The starting design was a 112-residue nanobody set against a helix-turn-helix transcriptional regulator from Enterobacter. Every statement about binding here rests on computed structures and outcomes, not on experiment.

Target sequence: MSLVVLTKNNFLRLALHSIYDELDLKENTCVIDTESFSALIDILYEIYTRDLVSFRRVLLLGGDDIGSKILFPLNVISLDSPLTVLKNQMYTGYSLKTVLERIHECRRLVALTDGERLFAQYYSSRNSIKNIARRIGLSEKTVYHQTASAAAKLNLRSGKEFLLFLDREFSNNPGR

Starting nanobody sequence: EVQLVESGGGLVQAGGSLRLSCVASGIGANTDRMAWYRQPPGNERDWVATIAYDLTFYADSVKGRFTVSRDNAKNTLYLQMNSLEPEDTATYYCWDIENRIWGQGTLVTVSS

Predicted structure:
């Protein structure tokens, strides 16, 4: 039985290995710390470059980061949780299939309208809001309202967070 | 139930090329998220490449030499293998990530 912890936080990695050993969990488990990744594609890279045959269960940890919010309705366990809560949550989790499906849905923007996806395409191609508004035939104000609507559909706090997600996820030079 | 059948393996000289195919059939079959693995003689199974929607990922040992692709209309996954080396000798398997189903494998032998 093994544990893989995808995190940049060495204290979290050590703590989770200790908890995993203490609890005598029966399944090969992957824990993903969404705060450690600026983009979902980086999570996919870590998952797909590993031997997927071995992993049966996936736990999601995070906080107030974009990854924690956009993966809704999957439960992302708060990194601020008390240790006792984390221990209890170690018996939960999702199949690898479920987690991958949700990540791919998020990256494909399936929750958005065709217009919102078109905006995302232009923005991801490094177009300014002014240029996008002109190309679509809308005012800049209307385009900003569309970003707020898109953010809500993705469980993000604001249009600004949506733009940051697009920049990190789809830019040729990931802003890590 | 989903079934996977690999083909295209054989004997090839070092420096040569082969294209492997994996046909997915059965209820629920698709090629949205698929992987290639290989098992060298007497060794553990190794990951080779993954294709997931519009994304591809490669093991370092095959980057630049192998290309994974698919034809959704035919439910077929491909592995184009170029610049083959004796170390590429293995049984090659396709893997359906979603259904966790293996194919039967196709043997590739690269002679020096």
């Amino acid at each position: 039985m093994s544990l893989v912890v995808l995190t940049k936080n060495n204290f979290l990695r050590l703590a989770l290995h200790s908890i995993y050993d203490e609890l005598d969990l029966k399944e090969n488990t992957c824990v993903i710390d969404t705060e450690s990744f600026s983009a979902l594609i980086d999570i996919l890279y870590e998952i797909y470059t590993r031997d997927l045959v071995s992993f049966r269960r996936v736990l999601l940890l995070g906080g107030d980061d974009i990854g924690s919010k956009i993966l809704f309705p999957l439960n992302v366990i708060s990194l601020d949780s008390p240790l006792t809560v984390l221990k209890n949550q170690m018996y939960t989790g999702y199949s690898l299939k479920t987690v991958l499906e949700r990540i791919h849905e998020c990256r494909r923007l399936v929750a958005l309208t065709d217009g919102e996806r078109l905006f995302a395409q232009y923005y991801s191609s490094r177009n300014s809001i002014k240029n996008i508004a002109r190309r679509i035939g809308l005012s800049e104000k209307t385009v900003y309202h569309q970003t707020a609507s898109a953010a809500a559909k993705l469980n993000l706090r604001s249009g600004k967070e949506f733009l940051l997600f697009l920049d990190r996820e789809f830019s040729n030079n990931p802003g890590r | 139930e989903v079934q996977l059948v690999e083909s295209g393996g054989g004997l090839v000289q070092a420096g040569g090329s082969l294209r492997l195919s994996c046909v997915a059939s059965g209820i629920g079959a698709n090629t949205d998220r698929m992987a290639w693995y290989r098992q060298p003689p007497g060794n553990e199974r190794d990951w080779v490449a993954t294709i997931a929607y519009d994304l591809t990922f490669y093991a370092d040992s095959v980057k630049g030499r192998f290309t994974v692709s698919r034809d959704n209309a035919k439910n077929t996954l491909y592995l184009q293998m170029n610049s083959l080396e004796p170390e590429d000798t293995a049984t090659y398997y396709c893997w359906d990530i979603e259904n966790r189903i293996w194919g039967q494998g196709t043997l590739v032998t690269v002679s020096s």

Numbering runs sequentially along each chain rather than following an antibody scheme. The nanobody's CDR2 lay across helical target residues: T50 and A52 against Y48, Y53 against H104 and R108, L55 against I41, and F57 against L44, Y45 and Y48. Its CDR1 and CDR3 formed salt bridges with target E101 and K97, while CDR3 and the framework met the target loop around V53.

## Variant 1: R33M

In CDR1, R33 had formed a salt bridge with target E101. Replacing it with methionine increased predicted affinity, and the variant became the working design. M33 rested against target L100, and the bridge from binder E98 to target K97 also disappeared. A nonpolar contact may have been worth more here than ion pairs competing with water.

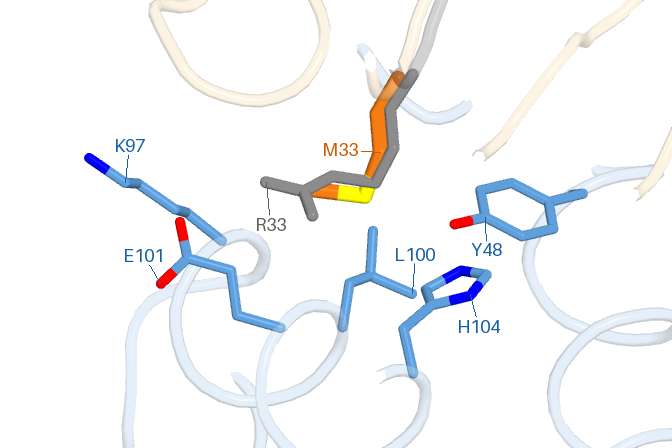
R33M near target L100 and E101, with the old side chain gray, the new one orange and target residues blue. Each close-up shows one of several predicted models, with close polar atoms joined by dashes; the text counts only contacts that most of the models share.

## Variant 2: Y53L

CDR2 residue Y53, which lay against target H104 and R108, was changed to leucine. Predicted affinity decreased sharply. Leucine reached only H104, suggesting that the long, flat tyrosine was needed to span the pair.

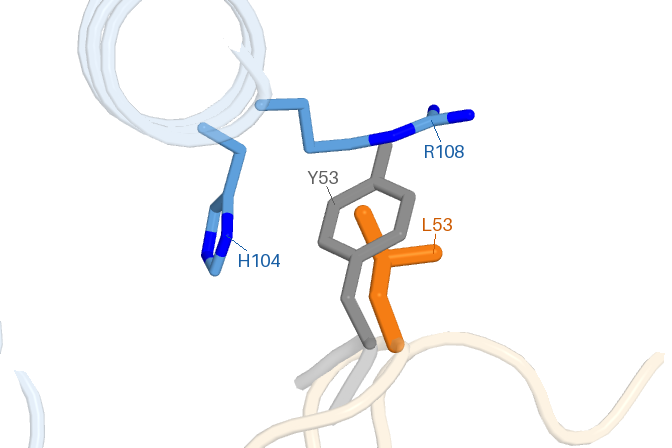
Y53L beside target H104 and R108.

## Variant 3: W95F/E98T

In CDR3, W95 had touched target L52 and V53, and E98 had touched target K97 while sitting near the like-charged E101. Together the substitutions increased predicted affinity, and both were carried forward. F95 kept V53 and T98 kept K97. Relief of repulsion from E101 was a plausible reason, although neither substitution was tested alone.

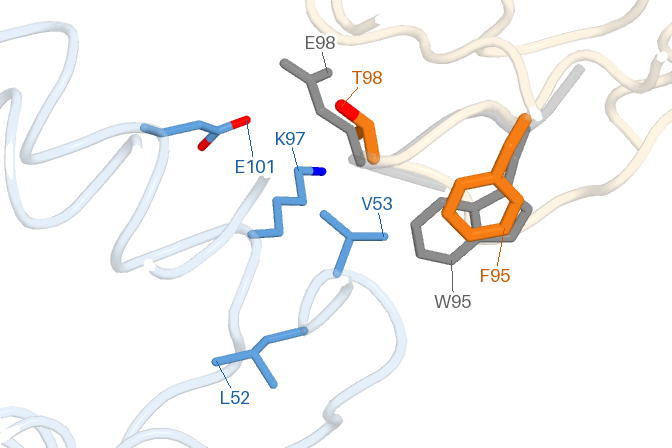
W95F and E98T with target L52, V53, K97 and E101.

## Variant 4: F57V

Valine replaced F57, the CDR2 ring nestled against target L44, Y45 and Y48. A large decrease in predicted affinity followed. V57 merely grazed target T49, and binder I97 lost its contact with target V53. Valine was probably too short to cover this hydrophobic, aromatic patch.

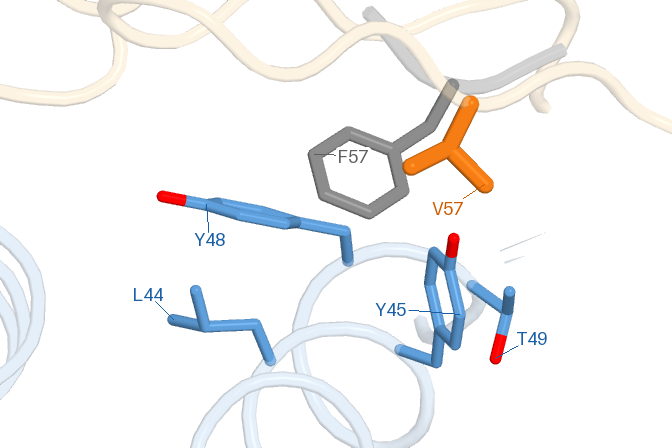
F57V among target L44, Y45, Y48 and T49.

## Variant 5: N30D/T50K/R100E

N30 in CDR1 had no persistent target contact, and T50 in CDR2 touched target Y48. R100 in CDR3 hydrogen-bonded to the target backbone from V53 to F55, but lay near the positive R56. Predicted affinity increased, making this the working design.

K50 kept the Y48 contact, hydrogen-bonded to its backbone and formed a salt bridge with target D51. E100 paired with R56, while D30 stayed unengaged. Better charge matching apparently outweighed the lost backbone bonds, the loosening of binder F95 from V53 and the new proximity of binder D46 to D51.

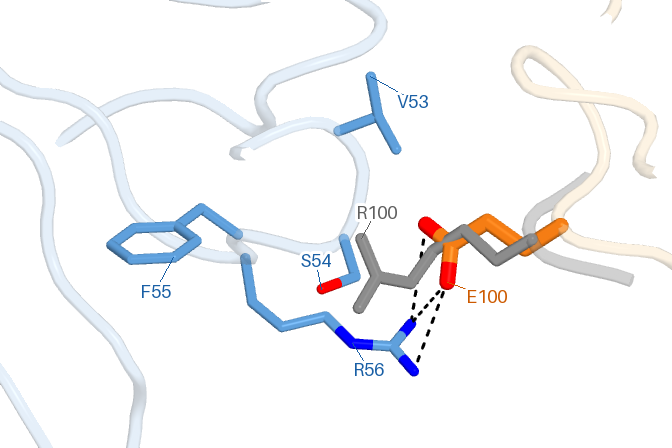
R100E beside target V53, S54, F55 and R56.

## Variant 6: Y53S/L55V

This variant shortened Y53, which met target H104 and R108, and its CDR2 neighbor L55, which met target I41. Predicted affinity decreased steeply. No reliable binding arrangement emerged, so the cost of the reduced side chains could not be traced to particular contacts.

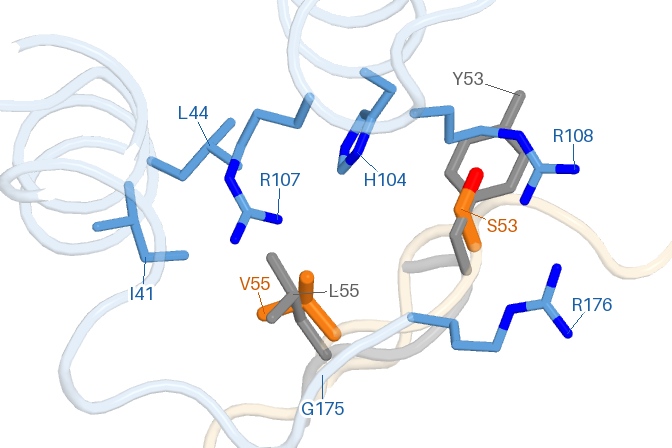
Y53S and L55V near target I41, H104 and R108.

## Variant 7: Y53E

Glutamate took the place of Y53 against target H104 and R108. The result was a large decrease in predicted affinity. E53 hydrogen-bonded to H104 and formed a salt bridge with target R107, but no longer touched R108. Complementary charge seemed a poor exchange for the tyrosine's broad surface.

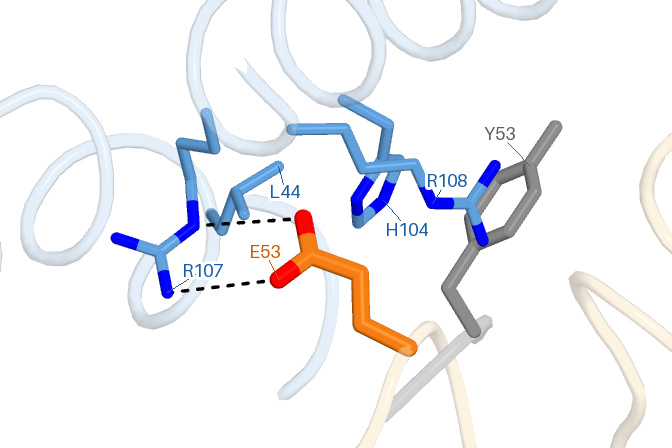
Y53E with target H104, R107 and R108.

## Variant 8: Y53F/T98I/E100L

Y53 had lain against target H104 and R108, T98 had touched K97, and E100 had paired with R56. With all three made nonpolar, predicted affinity decreased greatly. The pose shifted: F53 met target I41, L44, H104 and R107, I98 met K97 and E101, and L100 met K97. The R56 bridge and framework packing on target D51 were lost, so the missing tyrosine hydroxyl could not be singled out.

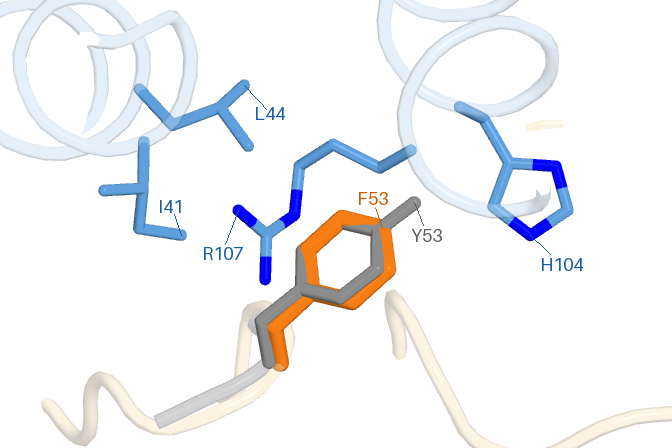
Y53F near target I41, L44, H104 and R107, with the old binder laid onto the new pose.

## Variant 9: A52V/Y53F/F57N

These CDR2 substitutions affected A52 on target Y48, Y53 on H104 and R108, and F57 on Y45 and Y48. Predicted affinity decreased heavily, and the nanobody could not be placed with confidence. Loss of the ring at position 57 was one possible cause, given the F57V result.

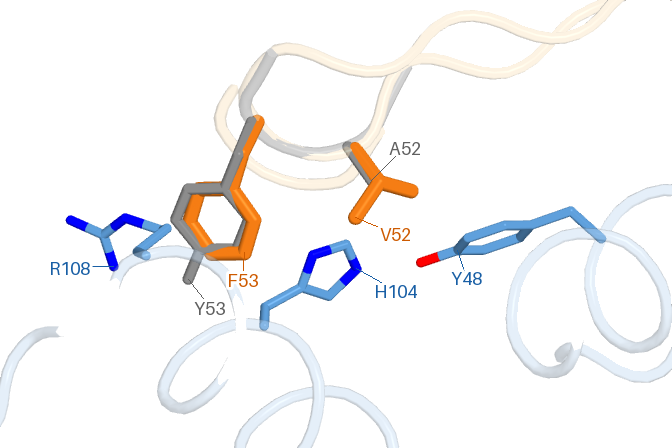
A52V and Y53F near target Y48, H104 and R108, with the variant laid onto the earlier design's pose.

## Variant 10: K50T/F57Y

K50, which engaged target Y48 and D51, reverted to threonine, and F57, on target Y45 and Y48, gained a hydroxyl. The decrease in predicted affinity was large. Y57 retained the aromatic contacts and T50 still touched Y48, but the lysine's salt bridge and backbone hydrogen bond were gone, which probably explained part of the loss.

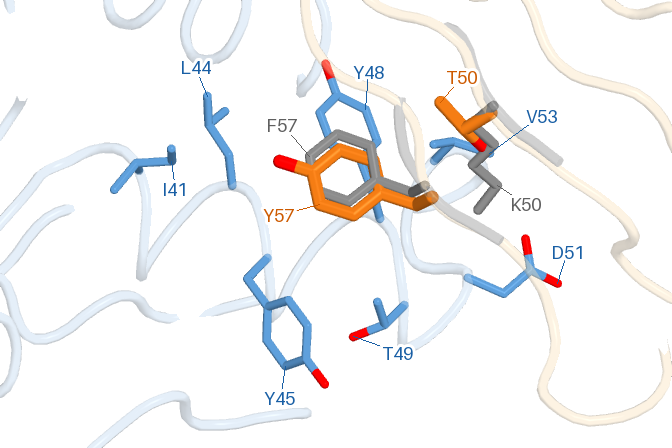
K50T and F57Y with target Y45, Y48 and D51.

## Variant 11: K50T

Here the lysine engaging target Y48 and D51 reverted alone. Predicted affinity decreased, though less severely. T50 again lacked the polar bonds, and new packing of binder W47 on Y48 and F57 on target L44 did not compensate. This isolated a benefit of lysine and implied that F57Y had carried its own cost, which the contacts did not explain.

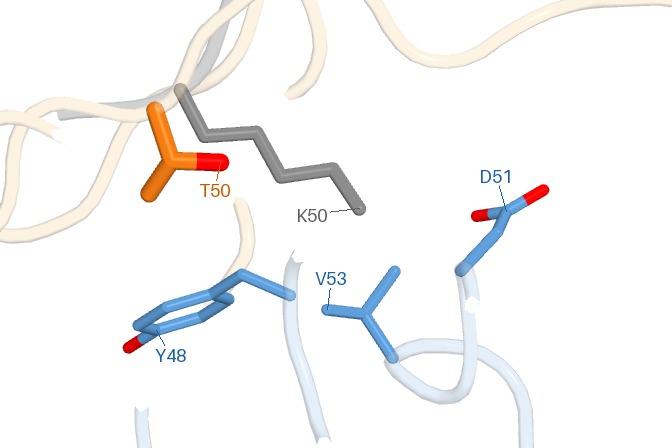
K50T beside target Y48, D51 and V53.

## Variant 12: L55F

L55, resting on target I41, was enlarged to phenylalanine. This brought a steep decrease in predicted affinity. No dependable pose was found, perhaps because the rigid ring did not fit the space that leucine occupied.

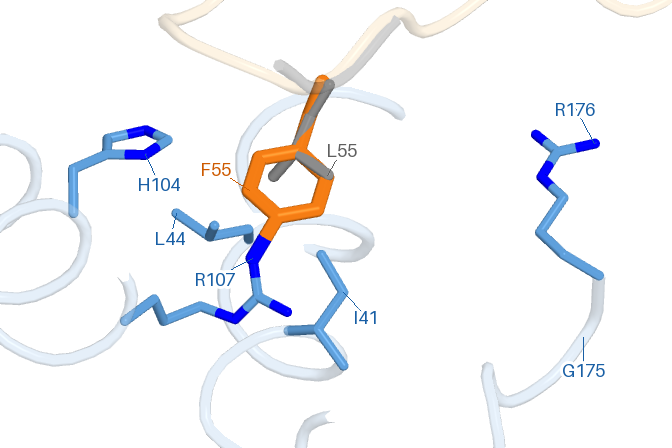
L55F near target I41, L44, H104 and R107.

## Variant 13: K50S/D54S

Serines replaced K50, the partner of target Y48 and D51, and CDR2 residue D54, which only brushed target R107. Predicted affinity decreased substantially. S50 touched Y48 without the lysine's polar bonds, and S54 made no lasting contact. Framework Y37 and W47 traded their D51 contacts for hydrogen bonds to the target backbone, suggesting that lysine had helped hold this region in place.

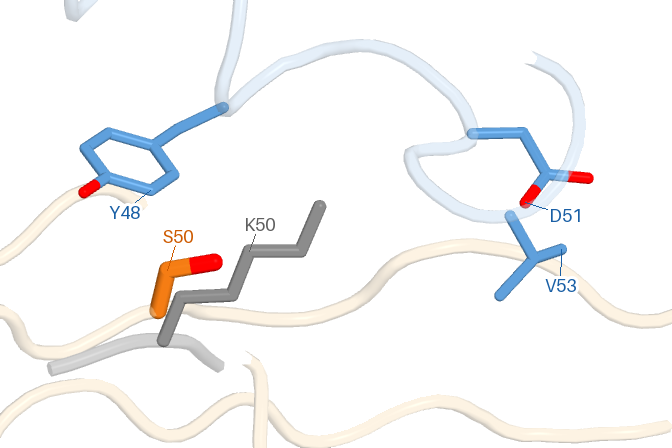
K50S beside target Y48, D51 and V53.

## Variant 14: L55R/F57W

Larger residues replaced L55, on target I41, and F57, on target Y45 and Y48. Predicted affinity decreased sharply, and the binding geometry became uncertain. Crowding, or a charge placed against nonpolar I41, could have been responsible.

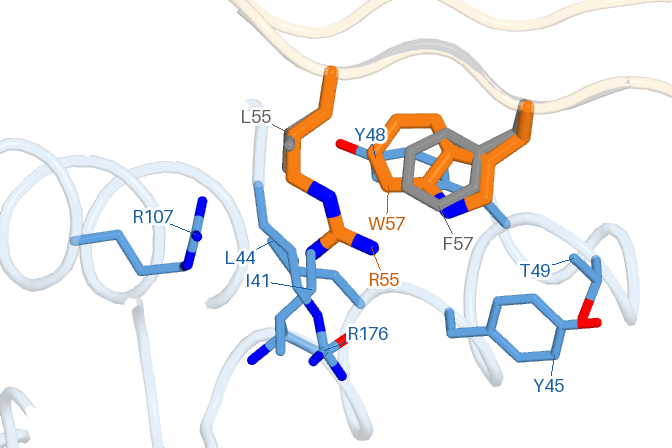
L55R and F57W near target I41, Y45 and Y48, with the variant laid onto the earlier design's pose.

## Variant 15: K50R/T98K

Arginine replaced K50 at target Y48 and D51, and lysine replaced T98 at target K97. The pair produced a large decrease in predicted affinity. R50 preserved the lysine's bonds and also reached target V53, but K98 only skimmed K97 and E101, and binder E100 lost its bridge to target R56. A positive charge near K97 may have displaced CDR3, although a cost from arginine could not be excluded.

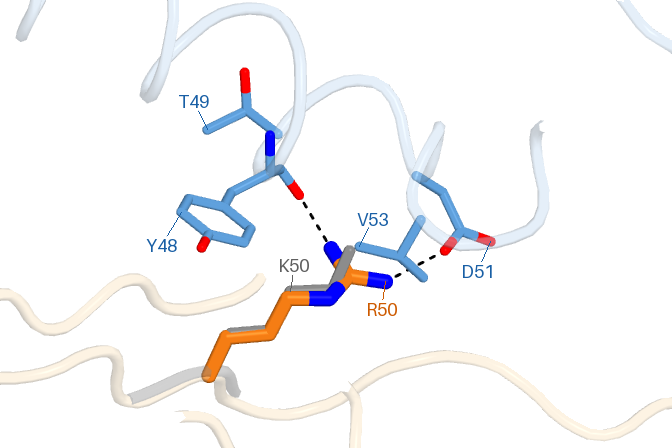
K50R with target Y48, T49, D51 and V53.

## Variant 16: A52T/F95Y

A52 had touched target Y48, while F95 made only glancing contact with target V53. Predicted affinity was essentially unchanged, and the working design was retained. T52 and Y95 made the same contacts as their predecessors, so the added hydroxyls appeared tolerated but unproductive.

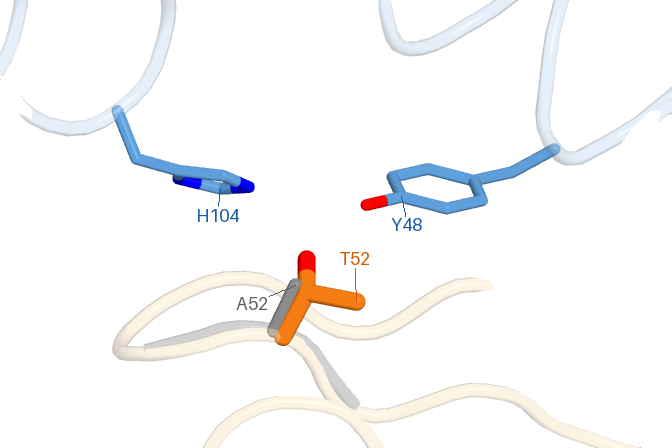
A52T near target Y48 and H104.

## Variant 17: Y53K

Lysine was substituted for Y53 at target H104 and R108. Predicted affinity decreased by a wide margin. K53 still touched H104 but brought a positive charge close to R108, probably adding repulsion to the loss of the ring.

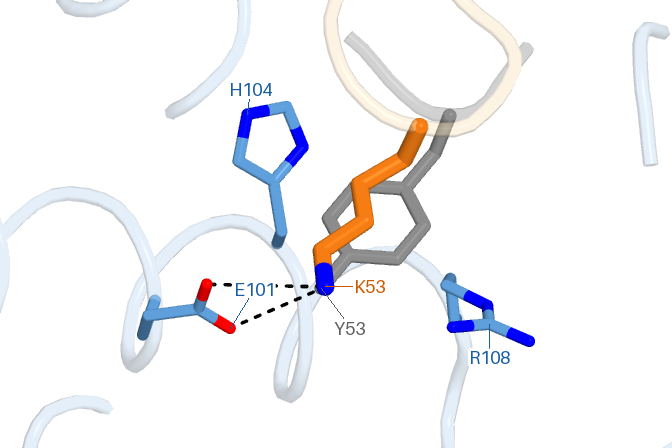
Y53K with target E101, H104 and R108.

## What the predictions favor

The best design was variant 5, carrying N30D/R33M/T50K/W95F/E98T/R100E. Its modelled interface was confident, and its predicted affinity was far above that of the starting design.

Final nanobody sequence: EVQLVESGGGLVQAGGSLRLSCVASGIGADTDMMAWYRQPPGNERDWVAKIAYDLTFYADSVKGRFTVSRDNAKNTLYLQMNSLEPEDTATYYCFDITNEIWGQGTLVTVSS

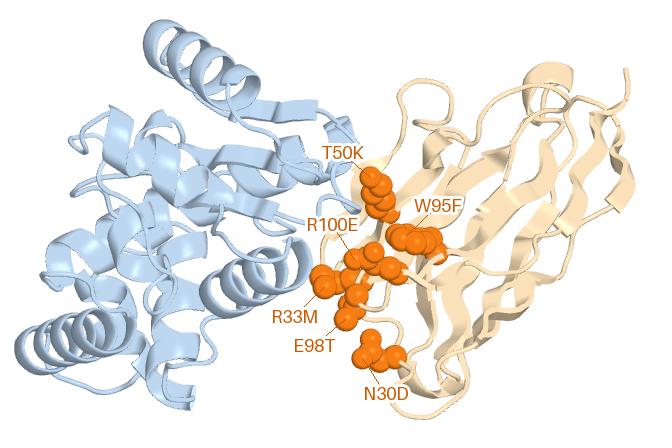
The final complex, with the target pale blue, the binder pale orange and side chains that differ from the start as orange spheres.

The predictions favored a CDR2 with tyrosine at 53 across target H104 and R108, leucine at 55 on I41, phenylalanine at 57 on Y45 and Y48, and lysine at 50 bonding to D51 and the Y48 backbone. Around this core they preferred methionine at 33 against target L100. They also favored neutral threonine at 98 beside target K97 and glutamate at 100 opposite R56, although these two were supported only in combination with other substitutions.

The changes to avoid were aliphatic or charged residues at binder position 53, a bulky ring at 55, a small side chain at 57 and a short, uncharged one at 50. The predictions rewarded charge matching along the target loop holding D51 and R56, provided the close aromatic and hydrophobic fit against the helices was preserved.